# Side-chain replacements in a nanobody against a TfoX N-terminal domain-containing protein

The target is a TfoX N-terminal domain-containing protein from Candidatus Glassbacteria.

Target sequence: MAWQKPSAQLSGLLAGALAGLACEMRLTFGCPAFYTPGGNLFCGVFENNIFMRLSEPDREQFLQAFPGSAAFEPMKGKPMREYVVPPPELPAELEKLELWLKRSLDYAASLPAKKKKK

Starting nanobody, numbered sequentially along the chain: QVQLQESGGGLVQPGGSLRLSCSASGSISDMDILGWYRQALGKQRELVANIFGEDEIFYIDSVKGRFTISRDNAKNMVYLQMNSLKPEDTAVYFCNAIRFRSRDTYRILGYWGQGTQVTVSS

A model of the two together, with the target as the first chain:
Amino acid sequence: MAWQKPSAQLSGLLAGALAGLACEMRLTFGCPAFYTPGGNLFCGVFENNIFMRLSEPDREQFLQAFPGSAAFEPMKGKPMREYVVPPPELPAELEKLELWLKRSLDYAASLPAKKKKK
Amino acid sequence: QVQLQESGGGLVQPGGSLRLSCSASGSISDMDILGWYRQALGKQRELVANIFGEDEIFYIDSVKGRFTISRDNAKNMVYLQMNSLKPEDTAVYFCNAIRFRSRDTYRILGYWGQGTQVTVSS
């Protein structure tokens, strides 16, 4: 299945907001995906959207604050439960984007480290 | 460590042109993202244009067709050609470079210049 190229705008915004924080980037099907040092995915760019992993309380607060949010569903019919896709107004407000990305990183960093594959 | 230094800002009349330059103290060919941001008085910093990888370029709608981002890897320079300038373009402009570090640790390194003032007024 062919996927669209990741947005250069969103890739730059995400990487810029995360610069200097304890995280790693890997390309997954050409799309930037960001991981904690413990190997837990927490955010990235898929096609023309940002996705962010959030704790359940933060996700509930996020959906109230940004009603235009969507489920993250890179495979049709299989939404990823802990992830949200913010509407365009979030990346347009850089300070808010940084705040929510920090919450996303903090949540993922609190999760058990995954077994390192290499 | 890479240092970035902007130049080329100044006072210009509406409809005028400026070319901003960003000089890097090290190689920019290894940078994964090069970009220009701006910050107007009383507003938060916003992305204006960037280059992701070799050739994926983005512009915000308000500058599309008027601004051109480019790079010269041999000279370690990033440019922003700004044509048809409007008072709304008045801001401090910042050069930004991002590098994804080493195969063992994929840290995200960000470098910023000090900014150069662009003022568009009659």

Every structure and outcome below was computed, and none was confirmed by experiment.

## Ile33 to Tyr and Ile108 to Trp

Changing the nanobody's Ile33 to Tyr and Ile108 to Trp was predicted to be deleterious. Ile33, in CDR1, had rested against the target's Ser11 and Gly12. Ile108, in CDR3, had touched target Ala19, Cys23 and Phe34 and shared a backbone hydrogen bond with Gly20. The mutant could not be placed reliably, perhaps because one or both rings were too bulky, and the starting sequence remained the working design.

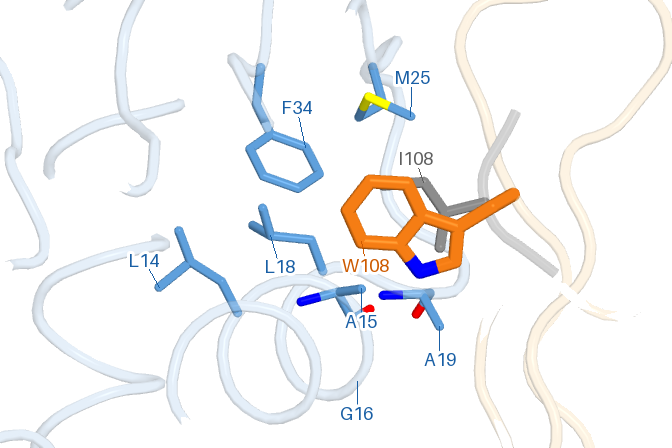
Ile108 to Trp, overlaid on the earlier pose, with the old side chain gray, the new one orange, and target residues including Ala15, Ala19 and Phe34 blue. Here and below, any dashes link polar atoms that lie close in one sampled model; the text goes by what most predictions agree on, which may be fewer bonds.

## Arg107 to Thr

Arg107 to Thr, in CDR3, was expected to hurt. The arginine had only grazed the target's Cys23, yet the mutant had no dependable binding pose. So faint a contact did not explain the loss, and Arg107 stayed.

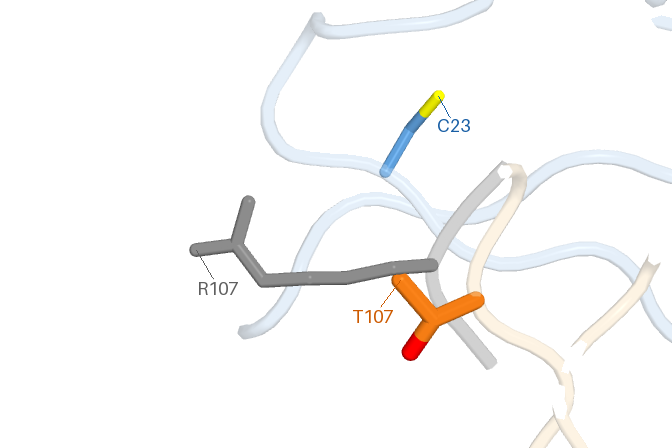
Arg107 to Thr beside target Cys23.

## Tyr106 to Arg

Tyr106 to Arg, also in CDR3, was predicted to be neutral. The tyrosine had lain against the target's Glu24. Arginine kept that contact and added a salt bridge, but brought its positive charge near target Arg26. Attraction and repulsion may have canceled, and the replacement was not kept.

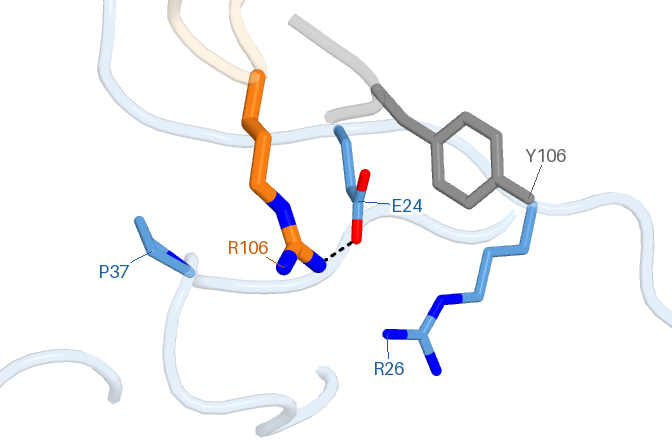
Tyr106 to Arg near target Glu24, Arg26 and Pro37, with the old binder overlaid on the new pose.

## Ile33 to Phe, Phe52 to Leu and Ile98 to Leu

Computed binding went down with Ile33 to Phe, Phe52 to Leu and Ile98 to Leu together. The original residues, one from each CDR, had lined a target helix: Ile33 at Ser11 and Gly12, Phe52 at Ala8 and Ser11 (plus nearby Pro32), and Ile98 at Ala15. The discarded mutant's position was uncertain. All three side chains remained hydrophobic, suggesting that shape mattered, though no single replacement could be blamed.

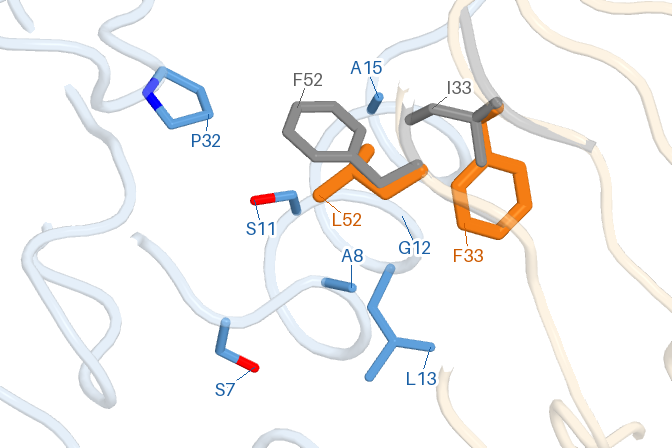
Phe52 to Leu and Ile33 to Phe, overlaid on the earlier pose near target Ala8, Ser11, Gly12 and Pro32.

## Phe100 to Met

Phe100 to Met, in CDR3, was computed to be favorable. Methionine preserved the ring's contacts with target Ala15 and Met25 and also reached Phe34, while the nanobody's Arg107 gained a backbone hydrogen bond with target Cys23. A flexible chain may have settled into this hydrophobic patch more easily than a rigid ring. The mutant became the working design.

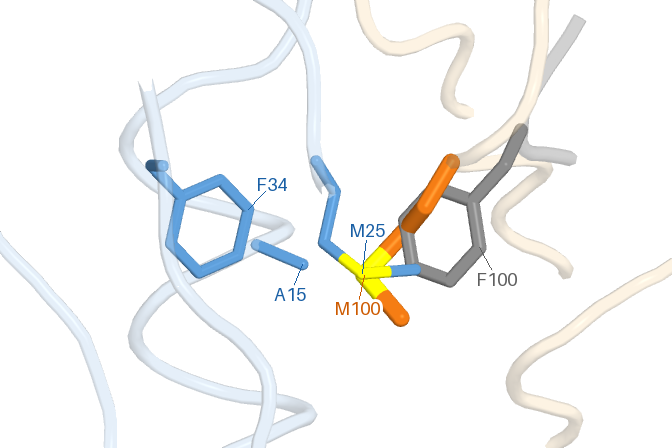
Phe100 to Met among target Ala15, Met25 and Phe34.

## Phe52 to Gly

Phe52 to Gly, in CDR2, was predicted to diminish binding sharply. The ring had spanned the target's Pro6, Ala8, Ser11 and Pro32, and without it no convincing pose emerged. Glycine presumably left that surface uncovered and may also have loosened the loop. Phe52 was retained.

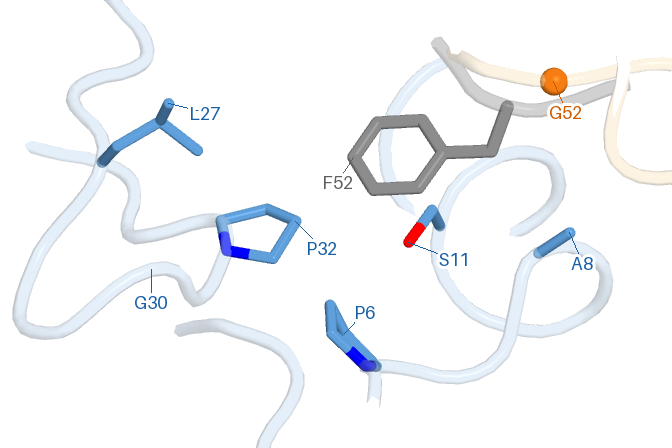
Phe52 to Gly near target Pro6, Ala8, Ser11 and Pro32.

## Ile108 to Val

Shortening Ile108 to Val was computed to be unfavorable. Valine held on to target Leu18, Ala19 and Phe34 and the backbone bond with Gly20, but lost the contacts isoleucine had made with Ala15 and Cys23 in the working design. Being one carbon smaller, it probably underfilled the site, so isoleucine stayed.

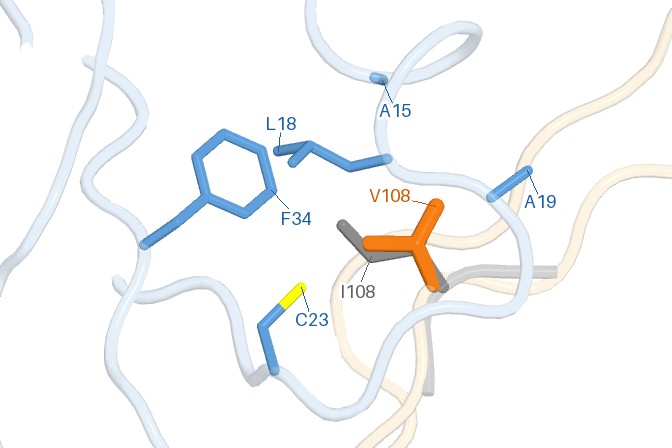
Ile108 to Val amid target Ala15, Leu18, Ala19, Cys23 and Phe34.

## Glu56 to Asn

Glu56 to Asn, in CDR2, was predicted to boost binding greatly. Glutamate had leaned on the target's Lys5 and formed a salt bridge with it, whereas asparagine hydrogen-bonded to the backbone of target Pro6. Exposed salt bridges between flexible side chains often contribute little, and a short amide reaching the main chain may have made a firmer anchor. Asn56 was carried forward.

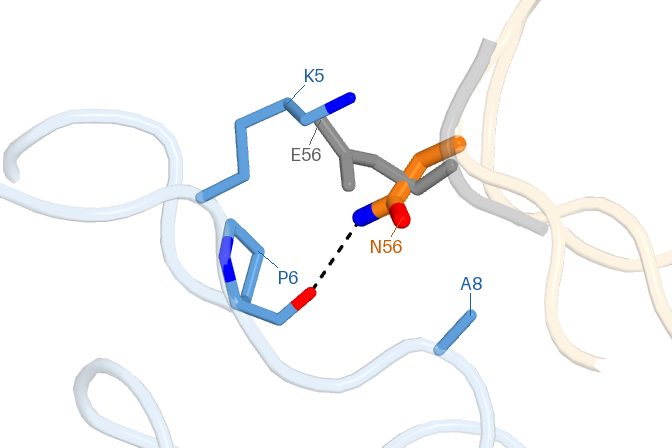
Glu56 to Asn near target Lys5, Pro6 and Ala8.

## Phe58 to Thr

Computed binding fell steeply with Phe58 to Thr. This CDR2 ring had covered the target's Ala8 and Gln9, and the mutant's placement was unreliable. Small, polar threonine probably could not supply the same broad surface against the helix. The working design kept Phe58.

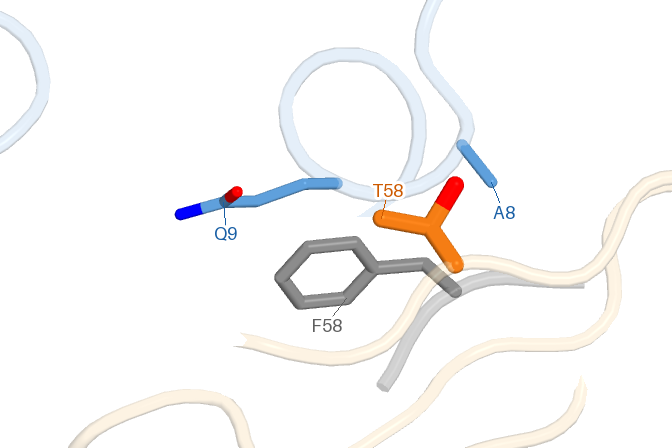
Phe58 to Thr beside target Ala8 and Gln9.

## Gly53 to Leu, Tyr106 to Gly and Gly110 to Ala

Combining Gly53 to Leu, Tyr106 to Gly and Gly110 to Ala was predicted to be beneficial. In CDR2, Leu53 reached the target's Leu27, where glycine had made no lasting contact. In CDR3, Gly106 gave up the tyrosine's contacts with target Glu24 and Pro37 but kept its backbone bond to Cys23, while the nanobody's Arg107 lost its own bond to that residue. Ala110, like the glycine before it, merely brushed target Ala19.

The new hydrophobic contact was a plausible source of the gain, but was never tested alone. All three replacements entered the working design.

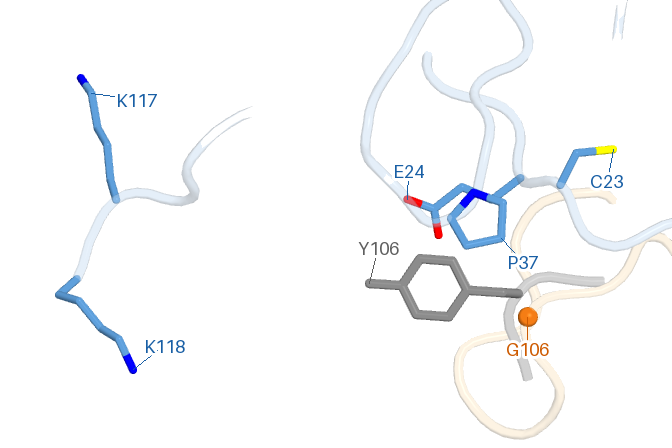
Tyr106 to Gly near target Cys23, Glu24 and Pro37.

## Ile57 to Val

Ile57 to Val, in CDR2, left computed binding essentially unchanged. Both side chains only skimmed the target's Ala8, so there was probably little packing to lose. Ile57 remained.

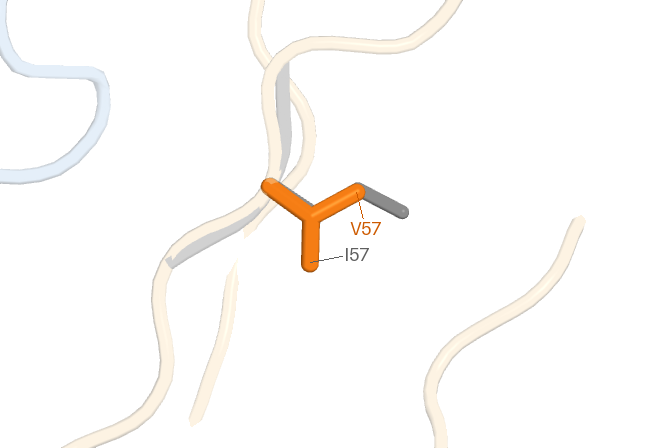
Ile57 to Val, with no target residue near enough to draw.

## Asp104 to Gly

Asp104 to Gly, in CDR3, was expected to make little difference. Neither residue touched the target consistently, which may be why removing the charge went unnoticed. The replacement was set aside.

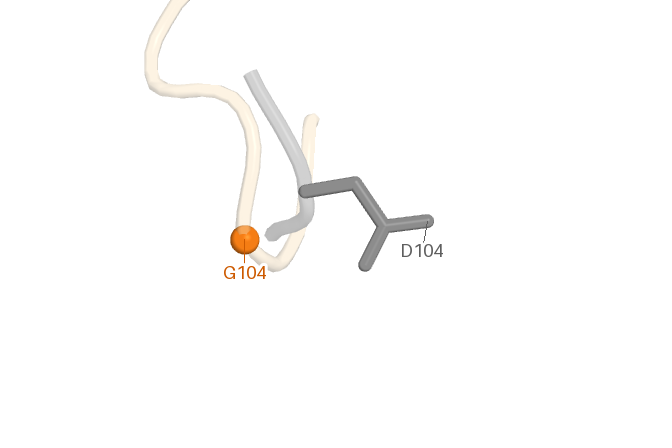
Asp104 to Gly, with no target residue within drawing range.

## Asn50 to Trp

Asn50 to Trp, in CDR2, was predicted to be strongly deleterious. Tryptophan kept asparagine's packing and hydrogen bond at target Ala8 and added contacts with Gln9 and Gly12. Elsewhere, the nanobody's Asp32, Asp55 and Asn56 picked up target Met25, Lys5 and Ala8, respectively.

However, the nanobody's Ile33 came away from target Ser11 and Gly12, and its framework Leu47 from Gln9. The large ring seemed to wedge its neighbors off the helix, a cost the new contacts did not repay. Asn50 stayed.

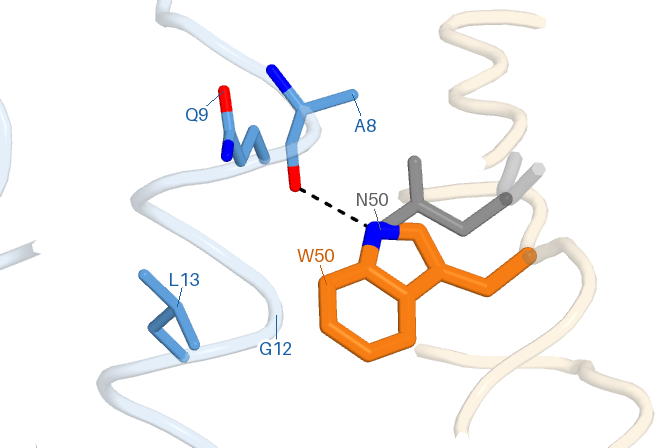
Asn50 to Trp against target Ala8, Gln9, Gly12 and Leu13.

## Ile57 to Leu and Gly106 to Arg

Pairing Ile57 to Leu with Gly106 to Arg was computed to be neutral. Leu57 was as marginal to target Ala8 as isoleucine had been. Arg106 kept the backbone bond to target Cys23 and formed a salt bridge with Glu24, which again brought no evident benefit. Neither replacement was adopted.

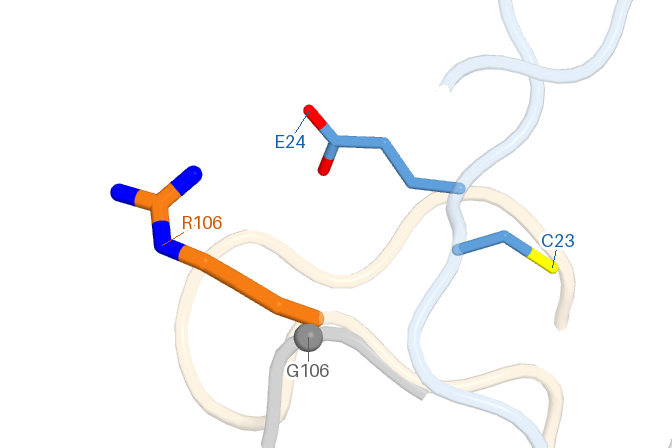
Gly106 to Arg beside target Cys23 and Glu24.

## Asn56 to Tyr and Gly106 to Asn

Asn56 to Tyr together with Gly106 to Asn was expected to hurt. Tyr56 lay against target Lys5 and Pro6 but lacked asparagine's hydrogen bond to the Pro6 backbone. Asn106 remained bonded to target Cys23 and added a contact with Pro37, while the nanobody's Met100 lost a backbone bond with target Met25. The missing hydrogen bonds may have been responsible, though the two replacements were not separated. Both were dropped.

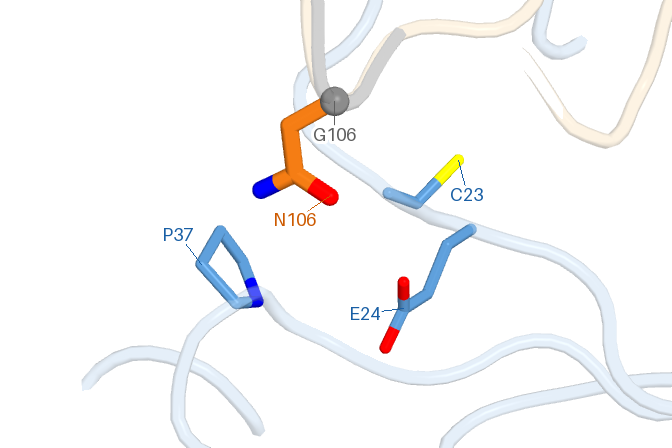
Gly106 to Asn near target Cys23, Glu24 and Pro37.

## Arg99 to Asn and Ala110 to Glu

Computed binding went up with Arg99 to Asn and Ala110 to Glu, both in CDR3. Position 99 had no stable target contact before or after, and Glu110 only grazed target Gly16 in addition to Ala19. Elsewhere, the nanobody's Asp32 met target Met25, and its Ile108 gained a backbone bond with target Leu21. The benefit may have come indirectly, through loop shape or charge, and could not be assigned to either replacement. Both were kept.

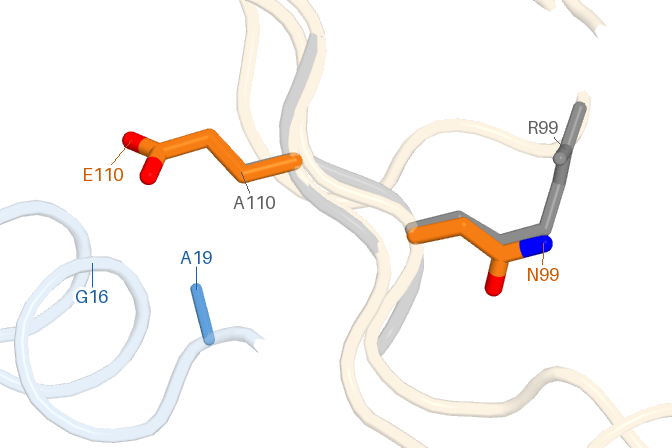
Ala110 to Glu and Arg99 to Asn, with target Gly16 and Ala19.

## The final design

That mutant was the best overall, with a confidently modelled interface and much better predicted binding than the starting nanobody. It carried Gly53 to Leu, Glu56 to Asn, Arg99 to Asn, Phe100 to Met, Tyr106 to Gly and Gly110 to Glu (by way of Ala).

Final sequence: QVQLQESGGGLVQPGGSLRLSCSASGSISDMDILGWYRQALGKQRELVANIFLEDNIFYIDSVKGRFTISRDNAKNMVYLQMNSLKPEDTAVYFCNAINMRSRDTGRILEYWGQGTQVTVSS

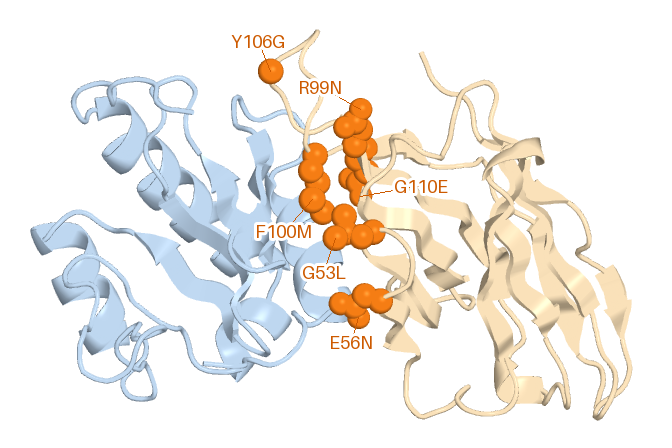
The whole final complex, with the target pale blue, the nanobody pale orange and the side chains that differ from the start as orange spheres.

## What this target wants from a binder

Along the target's helix from Ala8 to Ala15, the predictions favored close-fitting side chains: aromatic Phe52 and Phe58 and compact Asn50 on the nanobody. Ile33 and Ile98 also lined this helix, though they were changed only in combinations. At position 56, the preference was for a short amide that could bond to the target's Pro6 backbone.

Around the target's Phe34, the predictions favored flexible Met100 and the full length of Ile108, with Leu53 reaching target Leu27 nearby. CDR3 also made backbone hydrogen bonds to target Gly20, Leu21, Cys23 and Met25. Arg107 was worth keeping, and in the final model it lay along target Gly20 to Ala22. Nanobody positions 57, 104 and 106 appeared tolerant.

The predictions argued against shrinking the nanobody's Phe52, Phe58 or Ile108, crowding position 50, or relying on salt bridges to the target's Lys5 and Glu24. They favored snug hydrophobic packing, supported by hydrogen bonds to the target's backbone.